# Swaps in a nanobody against Streptomyces acyl carrier protein

Target, acyl carrier protein from Streptomyces: MSQDTTVRAAGTGDDASSGAIVTDVMVTITGLPPEVCARPTAALANDLGVDSLQLLEIVETLQGRLGIVVADEVTARVRSVADLQDAVARLMAPAS

Starting nanobody, numbered sequentially along the chain: EVQLVESGGGLVQAGGSLRLSCVASGITIGDTPMAWYRQPPGNERDWVATIGRENRYYADSVKGRFTVSRDNAKNTLYLQMNSLEPEDTATYYCWDKLFRIWGQGTLVTVSS

Predicted starting complex, target first:
């Protein structure tokens, strides 16, 4: 991945969206289908079985693939798929 | 030894109902997400339903017709299949997230 600071300047995968990358990373690490991993209301721990080690693995993988830094306090507040999607989207958004 | 054993498959007419069971040993089913998948003849394995601690999730093609549930005392996962259609014909598998183990499958054939 040659682009790490410019939102949508270079594609990754088919659509290059940060949401698609989040889903792909979740599928890879959890083994659950994309239809579940993309559901915003899904509880990471209670419904997807994502424990603290898997969450750290997901965050580390996302940081590497997207060129972002997810602060520890952000990671500590993530509970749902929506929380993770929102955190990544904010870190990828251009300054306004 | 972790095992998942499906049962309850068979031949049923369109519009009918069937309940599948998946008995687990070596794991406690209430502690891990579990799922049903199906493999239609000549096709890849498709996701059907996932049961977590709080919520249940269904593929669009089965929503409203299938219900996933579990009985922790019997360590058994169920799939209640209502309003069956010929397109539901498949081998049905249960799967656990913790060990990523598949059962051997149970064949459901829905005749028109």
């Amino acid at each position: 991945m040659s682009q790490d600071t410019t939102v949508r300047a270079a594609g990754t995968g088919d659509d290059a969206s940060s949401g698609a990358i989040v889903t792909d990373v979740m599928v890879t690490i959890t083994g659950l289908p994309p239809e579940v991993c993309a559901r915003p209301t899904a509880a990471l721990a209670n419904d997807l079985g994502v424990d603290s080690l898997q969450l750290l693995e997901i965050v580390e993988t996302l940081q590497g693939r997207l060129g972002i830094v997810v602060a520890d306090e952000v990671t500590a507040r993530v509970r749902s798929v929506a929380d993770l999607q929102d955190a990544v989207a904010r870190l990828m958004a251009p300054a306004s | 030894e972790v095992q998942l054993v499906e049962s309850g498959g068979g031949l049923v007419q369109a519009g009918g109902s069937l309940r599948l069971s998946c008995v687990a040993s070596g794991i406690t089913i209430g502690d891990t997400p579990m799922a049903w998948y199906r493999q239609p003849p000549g096709n890849e394995r498709d996701w059907v339903a996932t049961i977590g601690r709080e919520n249940r999730y269904y593929a669009d093609s089965v929503k409203g017709r299938f219900t996933v549930s579990r009985d922790n005392a019997k360590n058994t996962l169920y799939l209640q299949m209502n309003s069956l259609e010929p397109e539901d014909t498949a081998t049905y598998y249960c799967w656990d997230k913790l060990f990523r183990i598949w059962g051997q499958g149970t064949l459901v054939t829905v005749s028109s």

None of these binders was made or tested; all structures and binding effects are predictions.

## Step 1: N55Y

Modelling N55Y predicted much poorer binding. In the binder's CDR2 loop, N55 had rested against target D47, hydrogen-bonding to it through both side chain and backbone. The tyrosine variant could not be placed reliably, perhaps because the ring was too large for this close polar contact. The starting design remained the baseline.

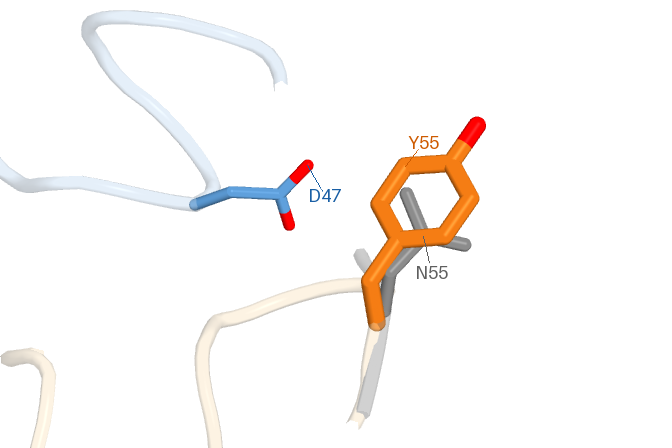
N55Y beside target D47, with the old side chain in gray, the new one in orange and the target in blue. Throughout, dashed lines are the polar contacts of just the one model drawn; the discussion ignores those that don't recur across predictions.

## Step 2: Y58R and R100W

Consider Y58R with R100W: together they badly hurt predicted binding. Binder Y58 had used its backbone to hydrogen-bond with target R39, while R100, in CDR3, bonded to the backbone of target I29 and T30. No dependable pose emerged. Tryptophan lacks arginine's flexible reach, a plausible cost, but neither swap was tried alone. Both were dropped.

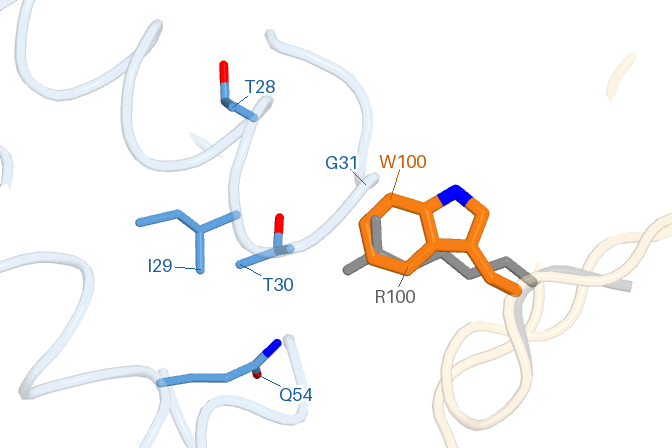
R100W near target I29, T30 and G31.

## Step 3: W95N and K97D

With W95N and K97D, the binder's predicted hold loosened greatly. In CDR3, W95 had covered target G31 and L32. Binder K97 had lain along target T30, L32, L48 and G49, donating hydrogen bonds to the G49 backbone and Q54.

The variant had no convincing placement and was discarded. Both replacements offer less nonpolar surface, and aspartate cannot donate those bonds, so either could have contributed.

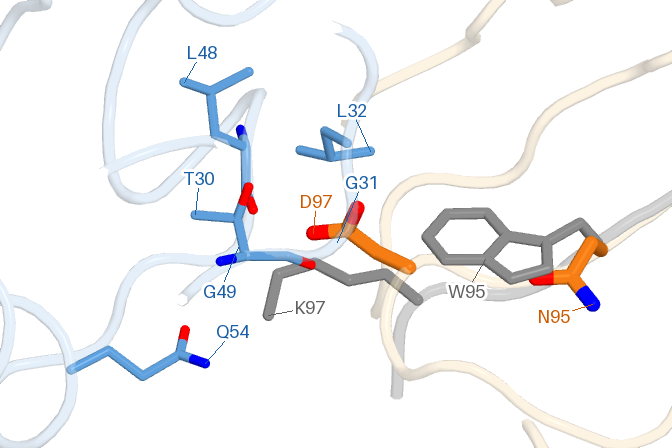
W95N and K97D laid onto the baseline pose, near target L32, L48, G49 and Q54.

## Step 4: Y57K

The prediction for Y57K was strongly unfavorable. The CDR2 tyrosine had nestled among target V36, R39, A42 and D47 and hydrogen-bonded to D47. Lysine left the pose uncertain, probably because it removed a broad ring and brought positive charge near target R39. Y57 stayed.

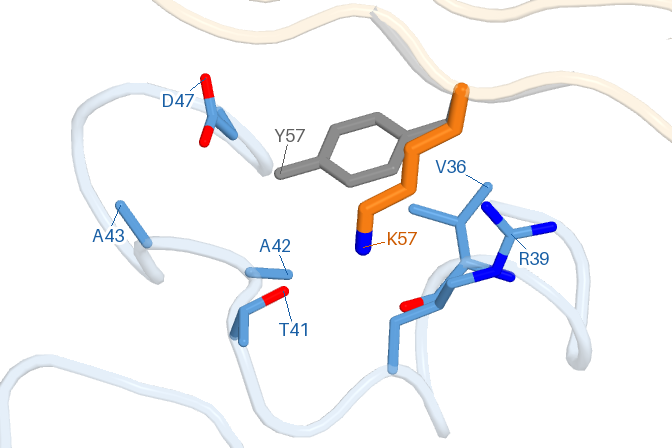
Y57K laid onto the baseline pose, among target V36, R39, A42 and D47.

## Step 5: K97R

When K97R was introduced into the baseline, predicted binding improved. Arginine kept the hydrogen bonds to target G49 and Q54 and added one to the target L48 backbone, while giving up packing against T30, L32 and L48. Its guanidinium group can donate to several oxygens at once, which likely suited this stretch of backbone.

Elsewhere, binder P33 met target D47 and binder Y37 met target P33, although the side chains of binder R53 and N55 lost their hydrogen bonds. K97R was carried forward.

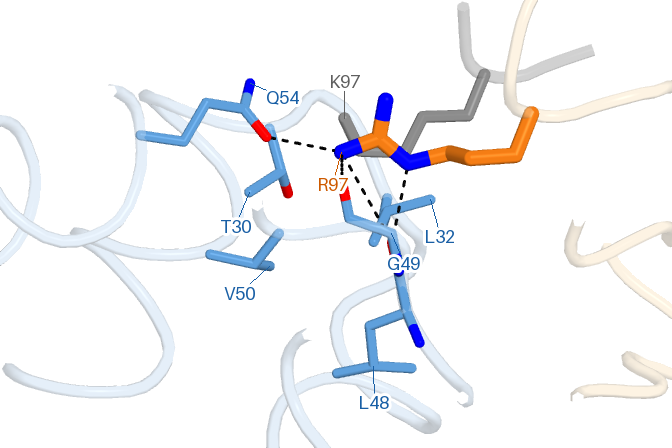
K97R with target L48, G49 and Q54.

## Step 6: E54D and N55T

Evaluating E54D with N55T pointed to far weaker predicted binding. Binder E54 had touched and hydrogen-bonded to target N46, and its backbone had bonded to target D47. The shorter aspartate hardly reached either. Binder T55 made a side-chain bond to D47 in place of N55's backbone bond. Lost reach at position 54 may have mattered, though the pairing prevented a firm attribution. Neither swap was kept.

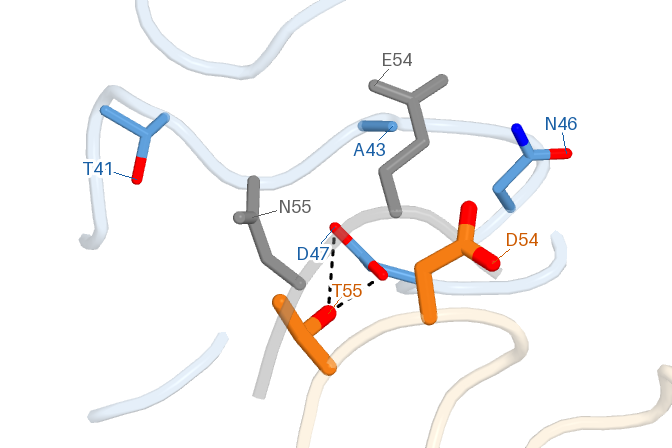
E54D and N55T beside target N46 and D47.

## Step 7: P33V and R97K

Next came P33V with R97K, which hurt predicted binding severely. In CDR1, binder P33 had contacted target D47 and L48, whereas valine reached only L48. Lysine at binder position 97 recovered its earlier packing but lost the bond to the target L48 backbone. That agreed with step 5, although valine's share was unknown. The baseline stood.

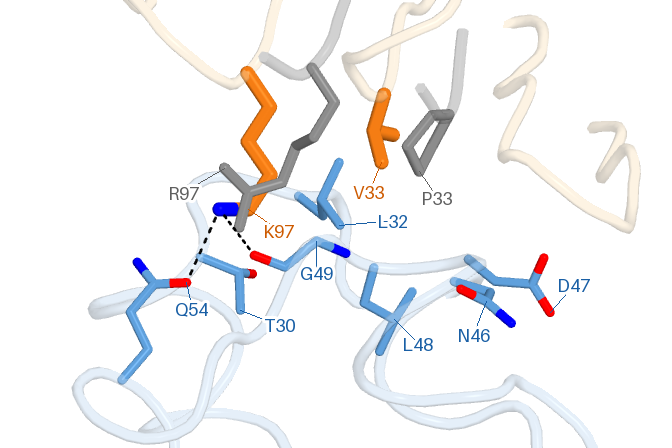
Binder swaps P33V and R97K near target D47, L48, G49 and Q54.

## Step 8: R97M

With R97M, the modelled hold on the target loosened sharply. Methionine is long and flexible but cannot reproduce arginine's hydrogen bonds to target L48, G49 and Q54. No trustworthy pose was found, suggesting that length alone was insufficient. R97 was retained.

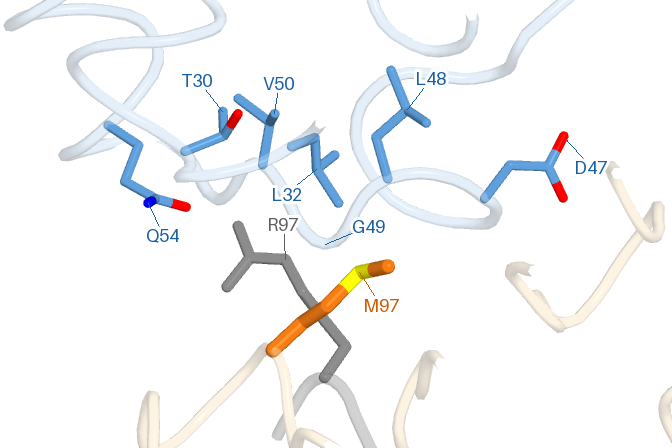
R97M with target L48, G49 and Q54.

## Step 9: Y57F

The prediction for Y57F was favorable. Removing the hydroxyl cost a hydrogen bond to target D47, but the ring still sat against target R39, A42 and D47. Binder N55 regained its packing and side-chain bond with D47 and added a bond to the target T41 backbone.

Read alongside Y57K, this suggested that the ring was the useful part, and that the hydroxyl may have competed with N55. Y57F joined the baseline.

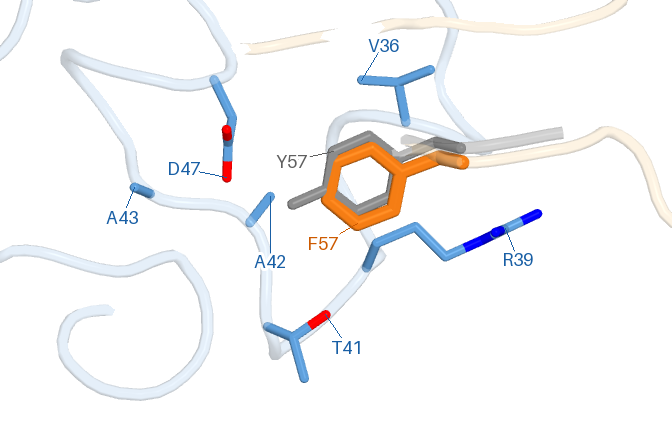
Y57F among target R39, T41, A42 and D47.

## Step 10: R53L and Y58D

When R53L and Y58D were introduced, computed binding improved. Both CDR2 positions kept their contacts: 53 its packing on target N46 and backbone bonds to N46 and D47, and 58 its backbone bond to target R39. Nearby, binder F57 gained contact with target V36 and T41, and the backbone of binder D60 bonded to target E35.

The swapped residues' own contacts did not explain the gain. A more negative loop may have suited target R39 and R79, but neither swap was isolated. Both were carried forward.

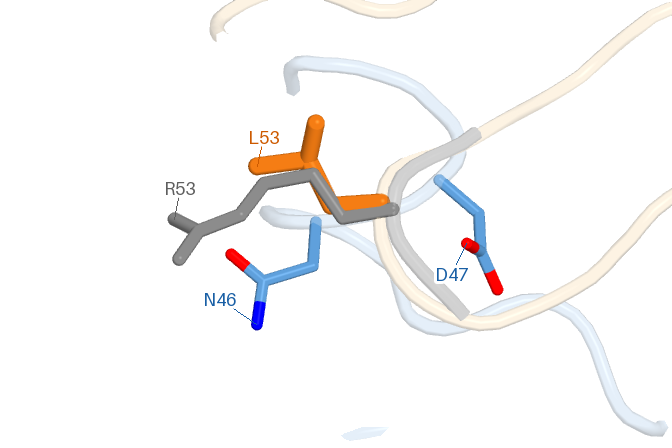
R53L beside target N46 and D47.

## Step 11: G52S

Modelling G52S predicted poorer binding. Binder G52, in CDR2, had only grazed target N46 and D47. Serine touched D47 and hydrogen-bonded to it, but binder P33 lost its contact with that residue and binder L53 lost its backbone bond to it. The new bond apparently did not repay the disturbance to its neighbors, and glycine stayed.

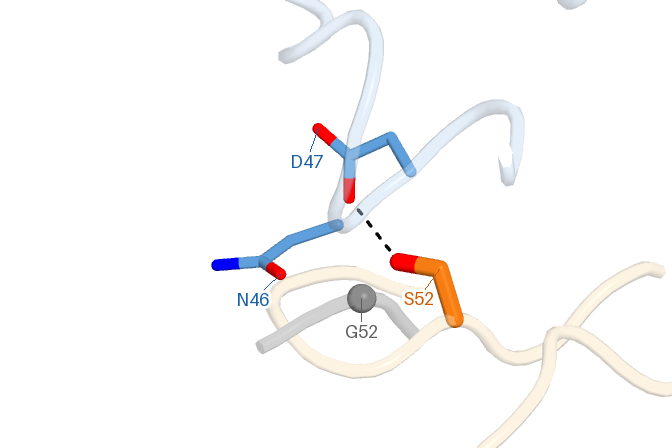
G52S beside target N46 and D47.

## Step 12: G52F

Now take G52F, which greatly hurt predicted binding. Where glycine had skirted target N46 and D47, phenylalanine gave no reliable pose. There was probably too little room for a ring between the loop and the target. The swap was rejected.

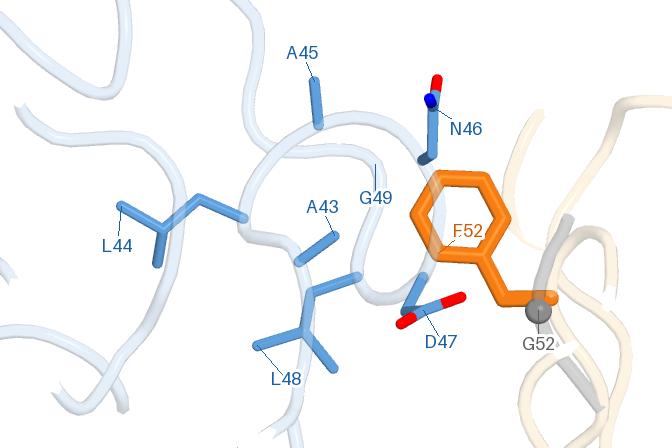
G52F laid onto the baseline pose, near target N46, D47 and L48.

## Step 13: R97K

With R97K alone, the expected hold loosened a great deal. Arginine had packed against target L48 and G49 and bonded to their backbones and to Q54. Lysine now merely leaned on target T30 and L32, and binder D60 also lost its salt bridge to target R39. Since the charge was unchanged, arginine's shape and hydrogen bonding seemed the likelier advantage. R97 remained.

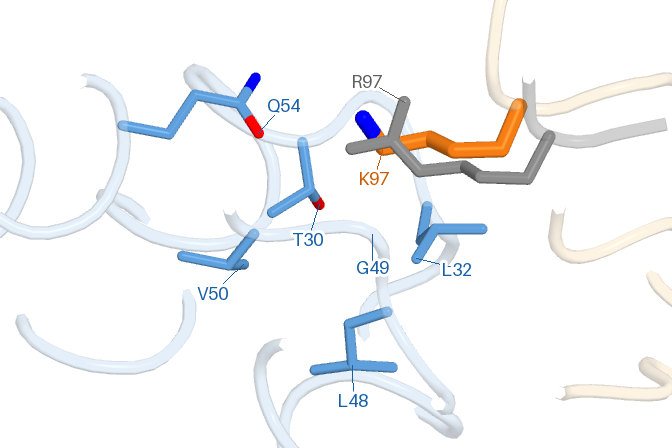
R97K with target T30, L32, L48, G49 and Q54.

## Step 14: T50K

The computed effect of T50K was highly unfavorable. Binder T50, in CDR2, had made only glancing contact with target V36 and D47, and the lysine variant could not be positioned with confidence. Although D47 offered an opposite charge, the long side chain may not have fitted. Threonine was kept.

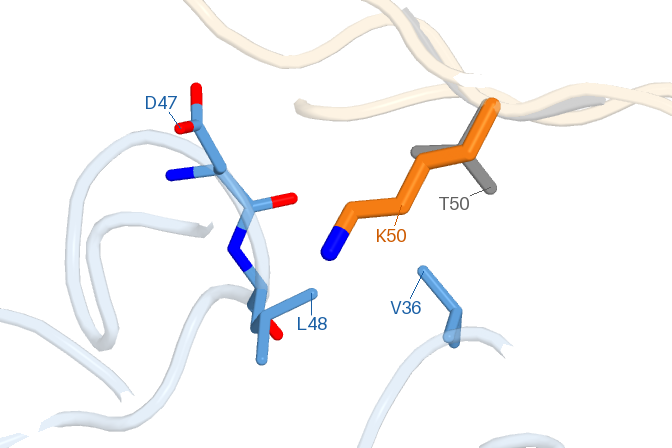
T50K laid onto the baseline pose, near target V36, D47 and L48.

## Step 15: G52A and W95Y

When G52A and W95Y were introduced, predicted binding declined steeply. Alanine pressed against target D47, while tyrosine lost the tryptophan's contact with target L32 and found no stable substitute. Binder D58 also lost its backbone bond to target R39. Crowding at 52, reduced coverage at 95 or both could have been responsible. The baseline was unchanged.

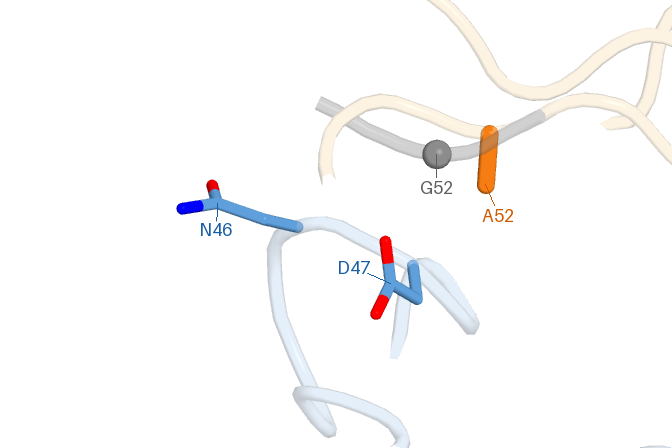
G52A beside target N46 and D47.

## Step 16: L53I and R97F

Evaluating L53I with R97F pointed to weaker predicted binding. Isoleucine preserved leucine's contacts with target N46 and D47. Phenylalanine lay against target L32 and L48 but made none of arginine's hydrogen bonds. That nonpolar contact might explain why the decline was milder than with lysine or methionine, though L53I complicated the comparison. Neither swap was adopted.

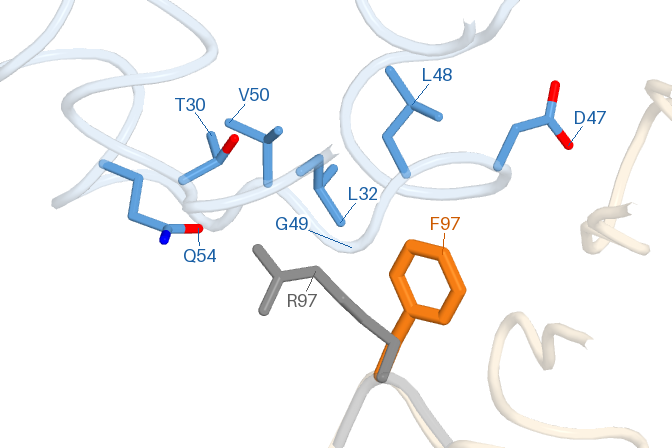
R97F with target L32, L48, G49 and Q54.

## Step 17: G52D and L53F

Consider G52D with L53F: the pair hurt predicted binding badly. Binder G52 had sat at the edge of target N46 and D47, with L53 bonded to both through its backbone. The variant yielded no credible pose. Aspartate probably brought bulk and like charge too near D47, although phenylalanine may also have interfered. Both were dropped.

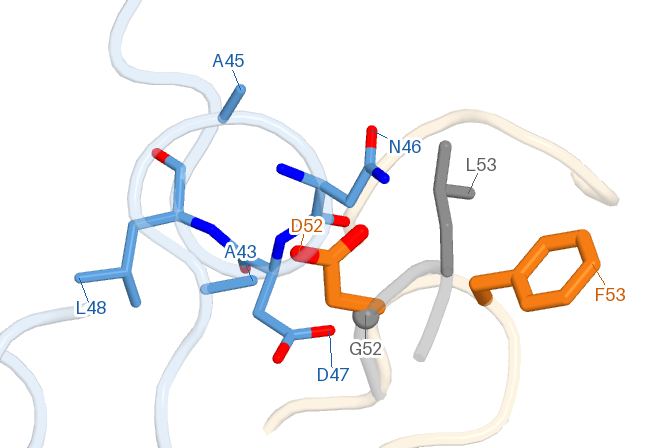
G52D and L53F laid onto the baseline pose, near target N46, D47 and L48.

## The design with R53L, Y57F, Y58D and K97R

The baseline from step 10 was the best overall. It had a confidently modelled interface and was predicted to bind far better than the start.

Final sequence: EVQLVESGGGLVQAGGSLRLSCVASGITIGDTPMAWYRQPPGNERDWVATIGLENRFDADSVKGRFTVSRDNAKNTLYLQMNSLEPEDTATYYCWDRLFRIWGQGTLVTVSS

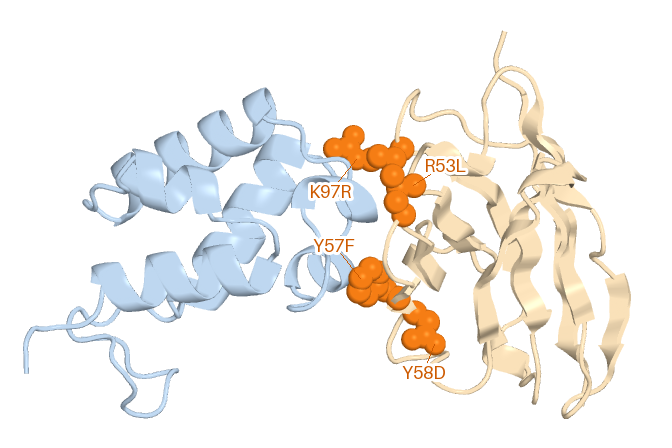
The whole final complex, with the target in pale blue, the binder in pale orange and the changed side chains as orange spheres.

## What this target wants from a binder

The predictions favored arginine at binder position 97, donating hydrogen bonds to target Q54 and the L48 and G49 backbone. At binder position 57 they favored phenylalanine, its ring lying among target V36, R39, T41, A42 and D47.

Around target N46 and D47, they favored a closely fitted CDR2, with glycine at 52, backbone bonds from 53, and the polar side chains of E54 and N55. Binder L53 and D58 were supported only as a pair. Binder W95 and R100 contacted target L32 and T30 respectively, but were never changed alone, and the framework contacts from Y37, W47 and D60 went unprobed.

The predictions argued against adding a side chain at binder position 52, even one that gained a hydrogen bond. They also disfavored lysine at 50 or 57, tyrosine at 55, and replacements for R97 that kept only its charge or its bulk.